Side-chain swaps in a nanobody against a Sel1 repeat protein

The target was a Sel1 repeat family protein from Zarconia navalis LEGE 11467.

Target sequence: MSSILTTAQTAYDNGNYDRALQLLLPLAEAGHAEAQCLVGSIYHLGLGSIEPNEPEAEKWYTFASDRGHGLASNNLAALIGSSDRERAKALCQLAIAQGFRHAPNSF

Starting nanobody: QVQLQESGGGLVQPGGSLRLSCTASESNSDIFKMGWYRQISGKERELVARIFLIRGRTDYSDSVKGRFTITRDNTKNTVYLQMNSLKRGDTAVYYCNAFAFPGEVIYDIWGQGTQVTVSS

Co-folded model of the target and the binder:
């Protein structure tokens, strides 16, 4: 399990996003918060051959955020900040509580 | 830190045109999406136009389609909003917005805003 996630992370880091998504989706479906956050990022940015899909990104970030993933909470806040400022502020605070150490987004 | 500088606002008569520009301050930022939002007095901030920089997809609100065009200058970290056939209802503060992802962390970045006033 961790070696599959490590392989997927390496593919992601090397820009092989279609390969990364192929490896990440089963892990994300199984509830792995790290995989869920990365899948969210692929849909958020439109990486590899994937068109940007903000509803799909929100879904995966939300799953990861609900599992305590601080980076996913931060990225979810960034995704919705223009449409739901109060929820985005709350998500920035949640990300900090979940161990996210970067400065929060401004909303 | 990335900062956004807007310019090009001002006063214009109905039917007129303005061109807004937005420049990101750092050439090494991983910006993947830029756009314009506006805040009409007494209302929530709303999307006007945005561009996804990886493959160039653009999105426009229904209220500006056919009148406004977003473009980018690939040699500078700059996007432009060409606003044609301006109406009084386009009066608002226009905010540049960008998203950057230096290493998996996504940052939501806003400019200070520029006033556009359409008045006869």

All structures and binding effects here were computed, and would need experiments to confirm them.

We began with I106L, in the binder's CDR3 loop, numbering sequentially along the chain. The starting nanobody, our first reference, could not be placed reliably on the target, so Ile106 had no contacts to describe. Set against it, the variant's predicted binding was inferior. It had no dependable pose either, which left the result unexplained.

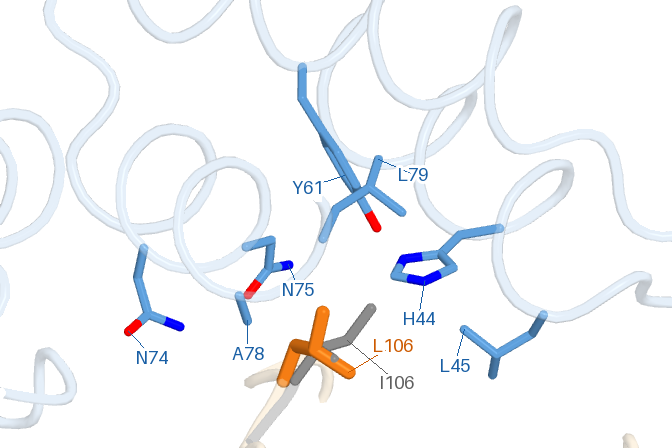
I106L near target His44, Leu45 and Asn75, with the old side chain gray, the new one orange and target residues blue. Each close-up shows one of several predicted models, with close polar atoms joined by dashes; only those that persist from model to model count as bonds in the text.

Next came E104R, also in CDR3, where the partners of Glu104 were likewise unknown. With this swap in place, the target was predicted to be engaged better, and the design became the reference. A clear pose emerged: Arg104 formed salt bridges with target Asp13 and Glu34, lay against Leu38 and made a backbone hydrogen bond to Asn75. Those two acids had probably repelled the glutamate.

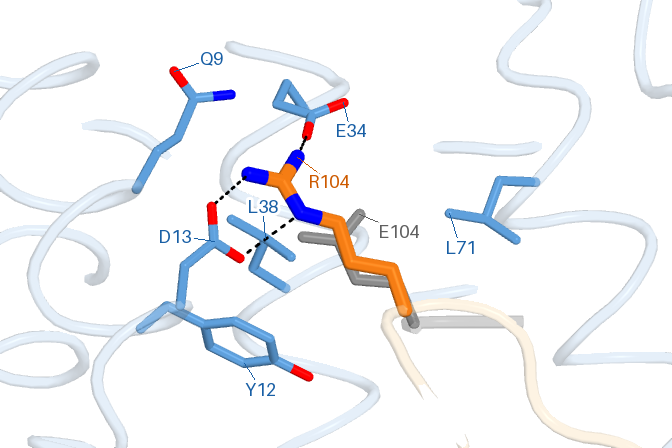
E104R with target Asp13, Glu34 and Leu38.

I106D replaced an isoleucine now seen touching target His44, Leu45 and Asn75, with backbone hydrogen bonds to Asn74 and Asn75. The swap made the modelled nanobody bind far worse. No reliable pose remained, plausibly because burying a charge beside a leucine is costly.

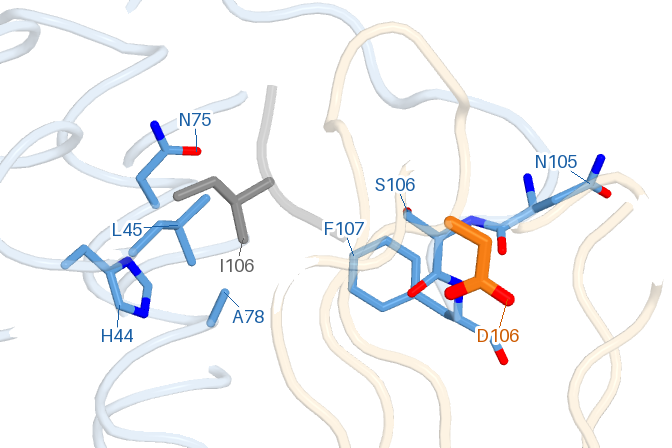
I106D laid onto the earlier design's pose, beside target His44, Leu45 and Asn75.

I106F offered that same patch around target His44 and Leu45 an aromatic ring. The binder bearing it was predicted to underperform the reference by a wide margin. Its placement became uncertain too, suggesting that being hydrophobic was not enough and the ring was too bulky.

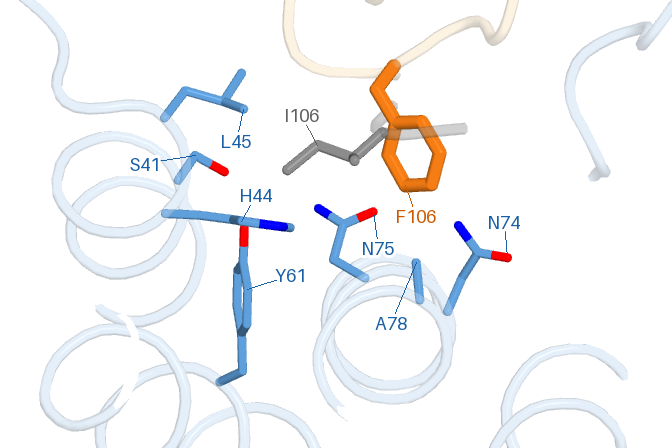
I106F among target His44, Leu45, Tyr61 and Asn75.

In CDR2, the binder was altered by R55S, at an arginine that hydrogen-bonded to the backbone of target Gly48. Its predicted grip loosened. The pose was no longer well defined, perhaps because serine could not reproduce arginine's long-reaching hold on that target loop.

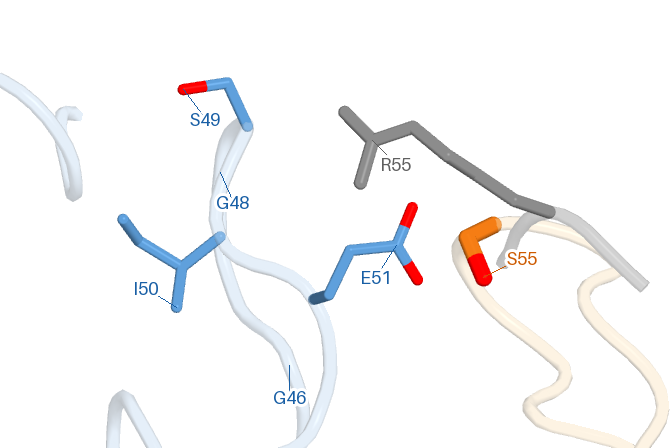
R55S beside target Gly48, Ser49 and Glu51.

Binding was then evaluated for F101L, at a CDR3 phenylalanine resting on target Tyr12 and Leu45. The swap greatly helped predicted binding and joined E104R in the reference. Leu101 touched target Leu45 and Leu47, while binder Phe32 gained contact with Leu47, and binder Phe52 and Phe99 with Leu45. Binder Arg55 lost its bond to target Gly48. The smaller side chain seemed to let several loops close around the two target leucines.

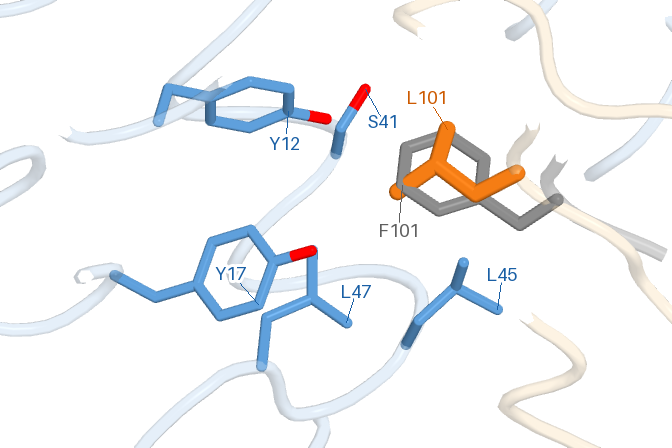
F101L with target Tyr12, Leu45 and Leu47.

R50F changed a CDR2 arginine that formed a salt bridge with target Glu54. Compared with the new reference, its computed binding was far inferior. The nanobody could no longer be placed with confidence. Phenylalanine cannot pair with a carboxylate, so an anchoring interaction had probably gone.

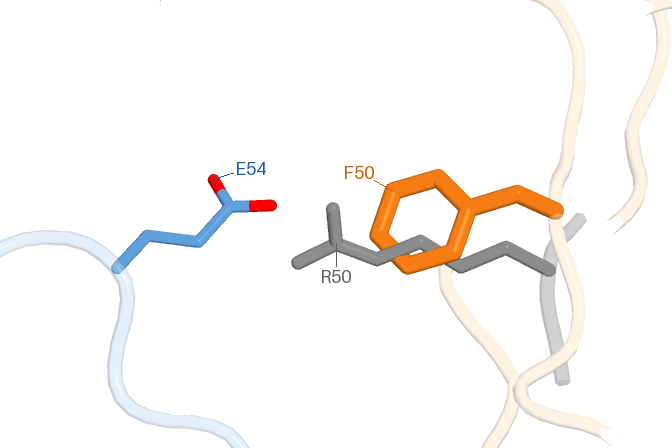
R50F opposite target Glu54.

R55K returned to Arg55, which by now lay against target Ser49, bonded to its backbone and formed a salt bridge with Glu51. With lysine in place, the modelled target was engaged far worse. Lys55 bonded instead to the backbones of target Gly46, Gly48 and Ile50, and binder Phe52, Ile54 and Phe99 lost contacts with the target's leucine pair. Charge alone was apparently insufficient, and arginine's broad guanidinium group may have kept the neighboring packing aligned.

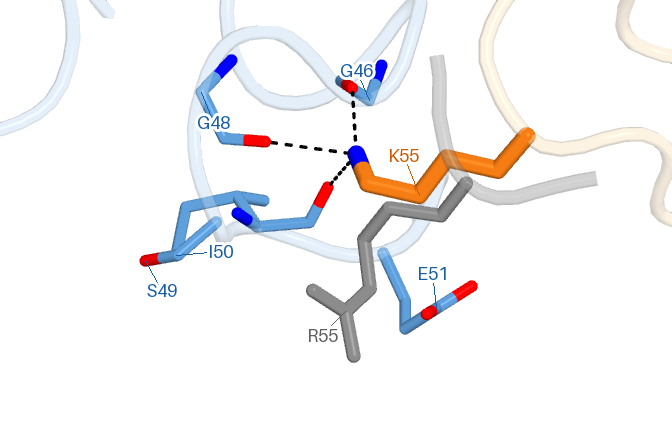
R55K along target Gly46, Gly48, Ser49, Ile50 and Glu51.

I106V trimmed one carbon from Ile106, which touched target His44, Leu45 and Asn75 and made backbone bonds to Asn74, Asn75 and Asn105. This made the nanobody bind better in the prediction, and it was carried forward. Val106 kept those backbone bonds and sat against target Asn75 and Ala78, while binder Lys33 gained contact with target Leu45. Unlike leucine, aspartate and phenylalanine, both valine and isoleucine branch at the beta carbon, which favors an extended backbone. Valine may have supplied that shape with less crowding.

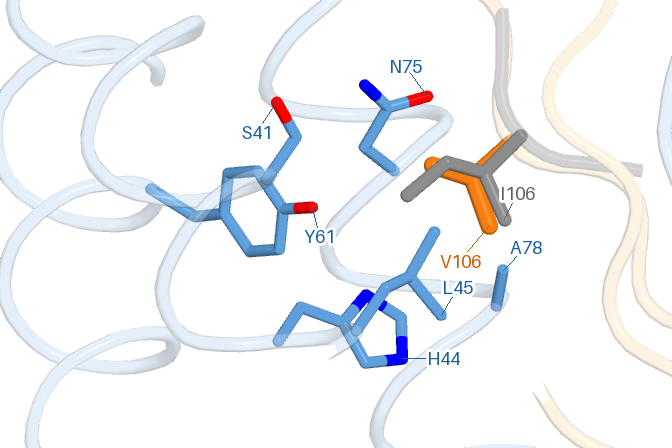
I106V among target His44, Leu45, Asn75 and Ala78.

R57L replaced a CDR2 arginine that leaned on target Pro52 and hydrogen-bonded to its backbone. The binder bearing it fell far short of the reference in predicted binding. Leu57 touched target Glu51 and Pro52, but its side chain could offer no hydrogen bond. Binder Arg55 traded its salt bridge with target Glu51 for a bond to the Ser49 backbone, and CDR3 lost contacts with target His102 and Asn105, so the disturbance appeared to spread.

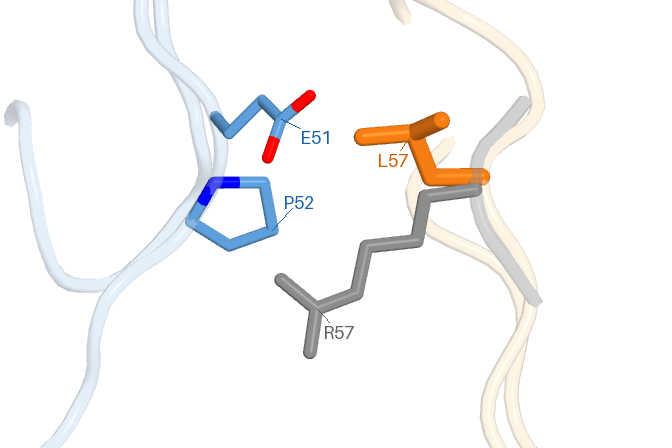
R57L beside target Glu51 and Pro52.

The binder was next altered by Y107F, at a CDR3 tyrosine that lay on target Ala103 and bonded to its backbone. Its computed grip weakened. The new phenylalanine found no steady partner, and although binder Val106 gained contact with target His44, the loop lost contacts with target His102 and Asn105. The hydroxyl had probably pinned this stretch in place.

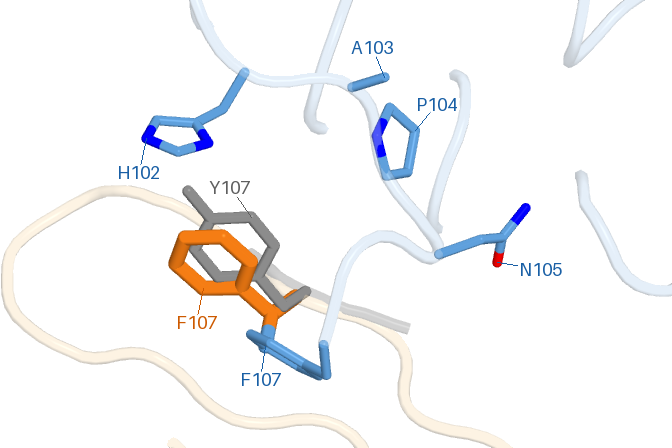
Y107F near target His102, Ala103 and Asn105.

We then evaluated V106Q, at the valine nestled against target Asn75 and Ala78. It badly hurt predicted binding. No trustworthy pose was found, in keeping with the idea that this site preferred a compact, nonpolar, beta-branched residue.

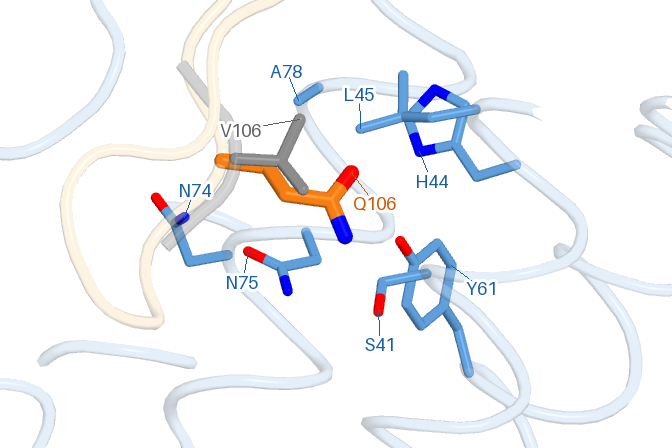
V106Q laid onto the earlier design's pose, near target His44, Asn75 and Ala78.

In CDR1, K33A shortened a lysine that touched target Leu45 and formed a salt bridge with Glu54. Against the reference, its predicted binding was far inferior. Ala33 made no lasting contact, and binder Tyr107 lost its bond to target Ala103. New contacts, from binder Arg57 to target Glu51 and binder Val106 to target His44, did not compensate. Lysine had likely served twice, packing with its carbon chain and pairing with its charged tip.

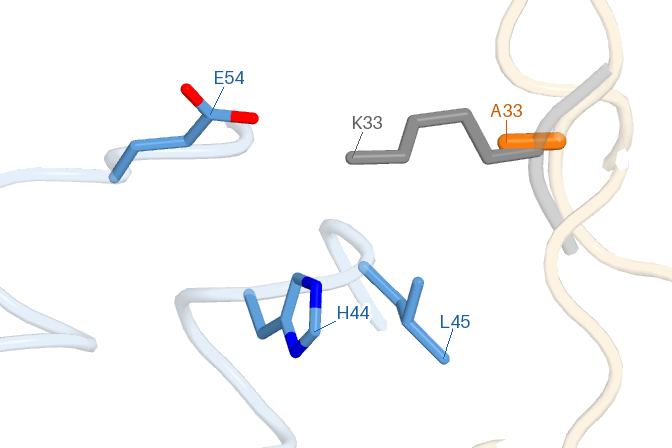
K33A with target His44, Leu45 and Glu54.

F99Y added a hydroxyl to a CDR3 ring lying against target His44, Leu45 and Ala78. With tyrosine there, the target was predicted to be engaged less well. Tyr99 kept all those contacts and added a hydrogen bond to the backbone of target Ala78, so the contacts did not explain the loss.

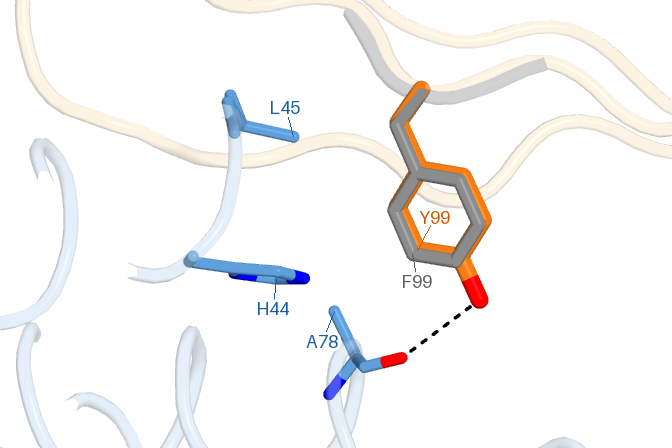
F99Y against target His44, Leu45 and Ala78.

D108N neutralized a CDR3 aspartate that touched target Ala78 and made a backbone bond to Asn105. The swap made the modelled nanobody bind better, and this design became the reference. Asn108 kept both contacts, added hydrogen bonds to target Ser82 and the Ala78 backbone, and met target Phe107. An amide can donate a hydrogen bond to a backbone carbonyl where a carboxylate cannot, which probably contributed.

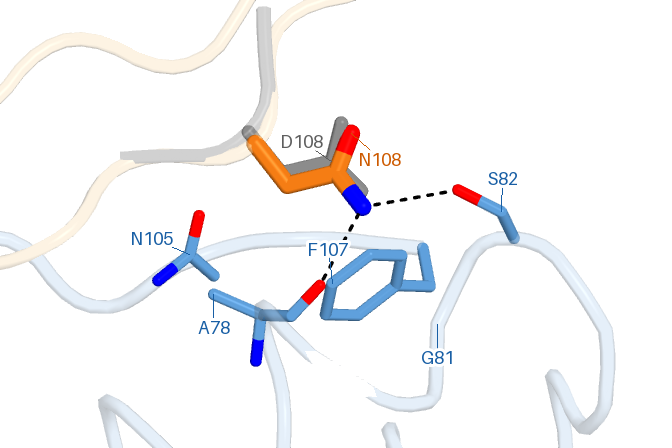
D108N among target Ala78, Ser82, Asn105 and Phe107.

N97L changed a residue at the base of CDR3 that only grazed target Ser82. The binder bearing it underperformed the reference in the prediction. Leu97 made equally little contact, but the hydrogen bond to target Ser82 passed from binder Asn108 to framework Tyr37, and binder Tyr107 lost its bond to target Ala103. Asn97 may have mattered indirectly, by supporting the loop's shape.

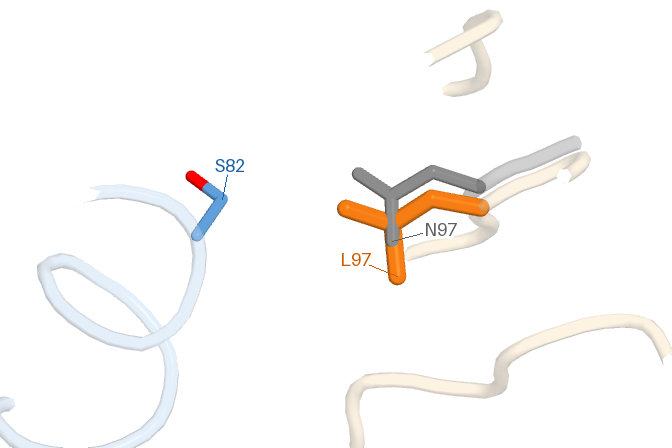
N97L near target Ser82.

The binder was also altered by R104G, at the arginine that paired with target Asp13 and Glu34 and lay along Gln9, Tyr12 and Leu38. Its predicted grip slackened. Gly104 retained only the backbone bond to target Asn75, suggesting that arginine had contributed attraction of its own, beyond displacing the original glutamate.

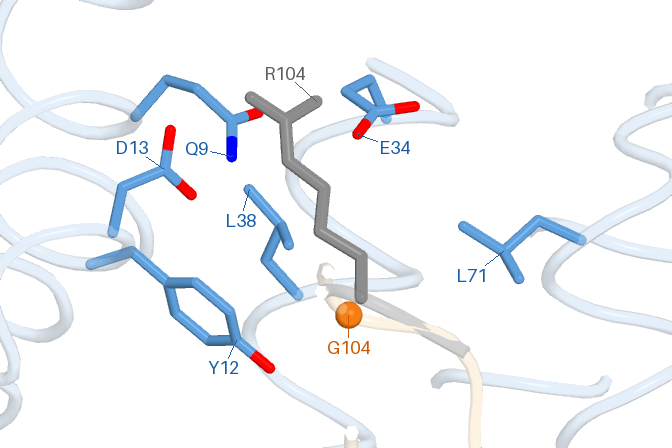
R104G with target Gln9, Tyr12, Asp13, Glu34 and Leu38.

The best design overall carried F101L/E104R/I106V/D108N. It had a confidently modelled interface and was predicted to bind far better than the starting nanobody.

Final sequence: QVQLQESGGGLVQPGGSLRLSCTASESNSDIFKMGWYRQISGKERELVARIFLIRGRTDYSDSVKGRFTITRDNTKNTVYLQMNSLKRGDTAVYYCNAFALPGRVVYNIWGQGTQVTVSS

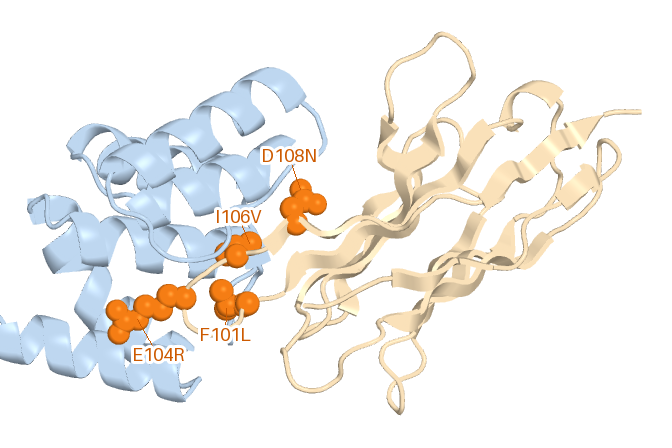
The whole final complex, with the target pale blue, the binder pale orange and the side chains that differ from the start as orange spheres.

So what did this target want? The predictions favored positive side chains facing its acids: binder Arg104 at target Asp13 and Glu34, binder Lys33 and Arg50 at target Glu54, and binder Arg55 at target Glu51. They also favored a close hydrophobic fit around target Leu45 and Leu47, with leucine at binder position 101 and phenylalanine at 99.

Along the binder's CDR3, they preferred a small beta-branched residue at 106, where the backbone bonded to the target, and hydrogen-bond donors in Tyr107 and Asn108. Binder Arg57, bonded to the target's backbone, and the barely contacting Asn97 were best left alone. The things to avoid, by these predictions, were glutamate or glycine at 104, bulky or polar residues at 106, and the removal of salt bridges. Even conservative swaps, such as lysine for Arg55 or a hydroxyl added at 99 or removed at 107, came at a predicted cost.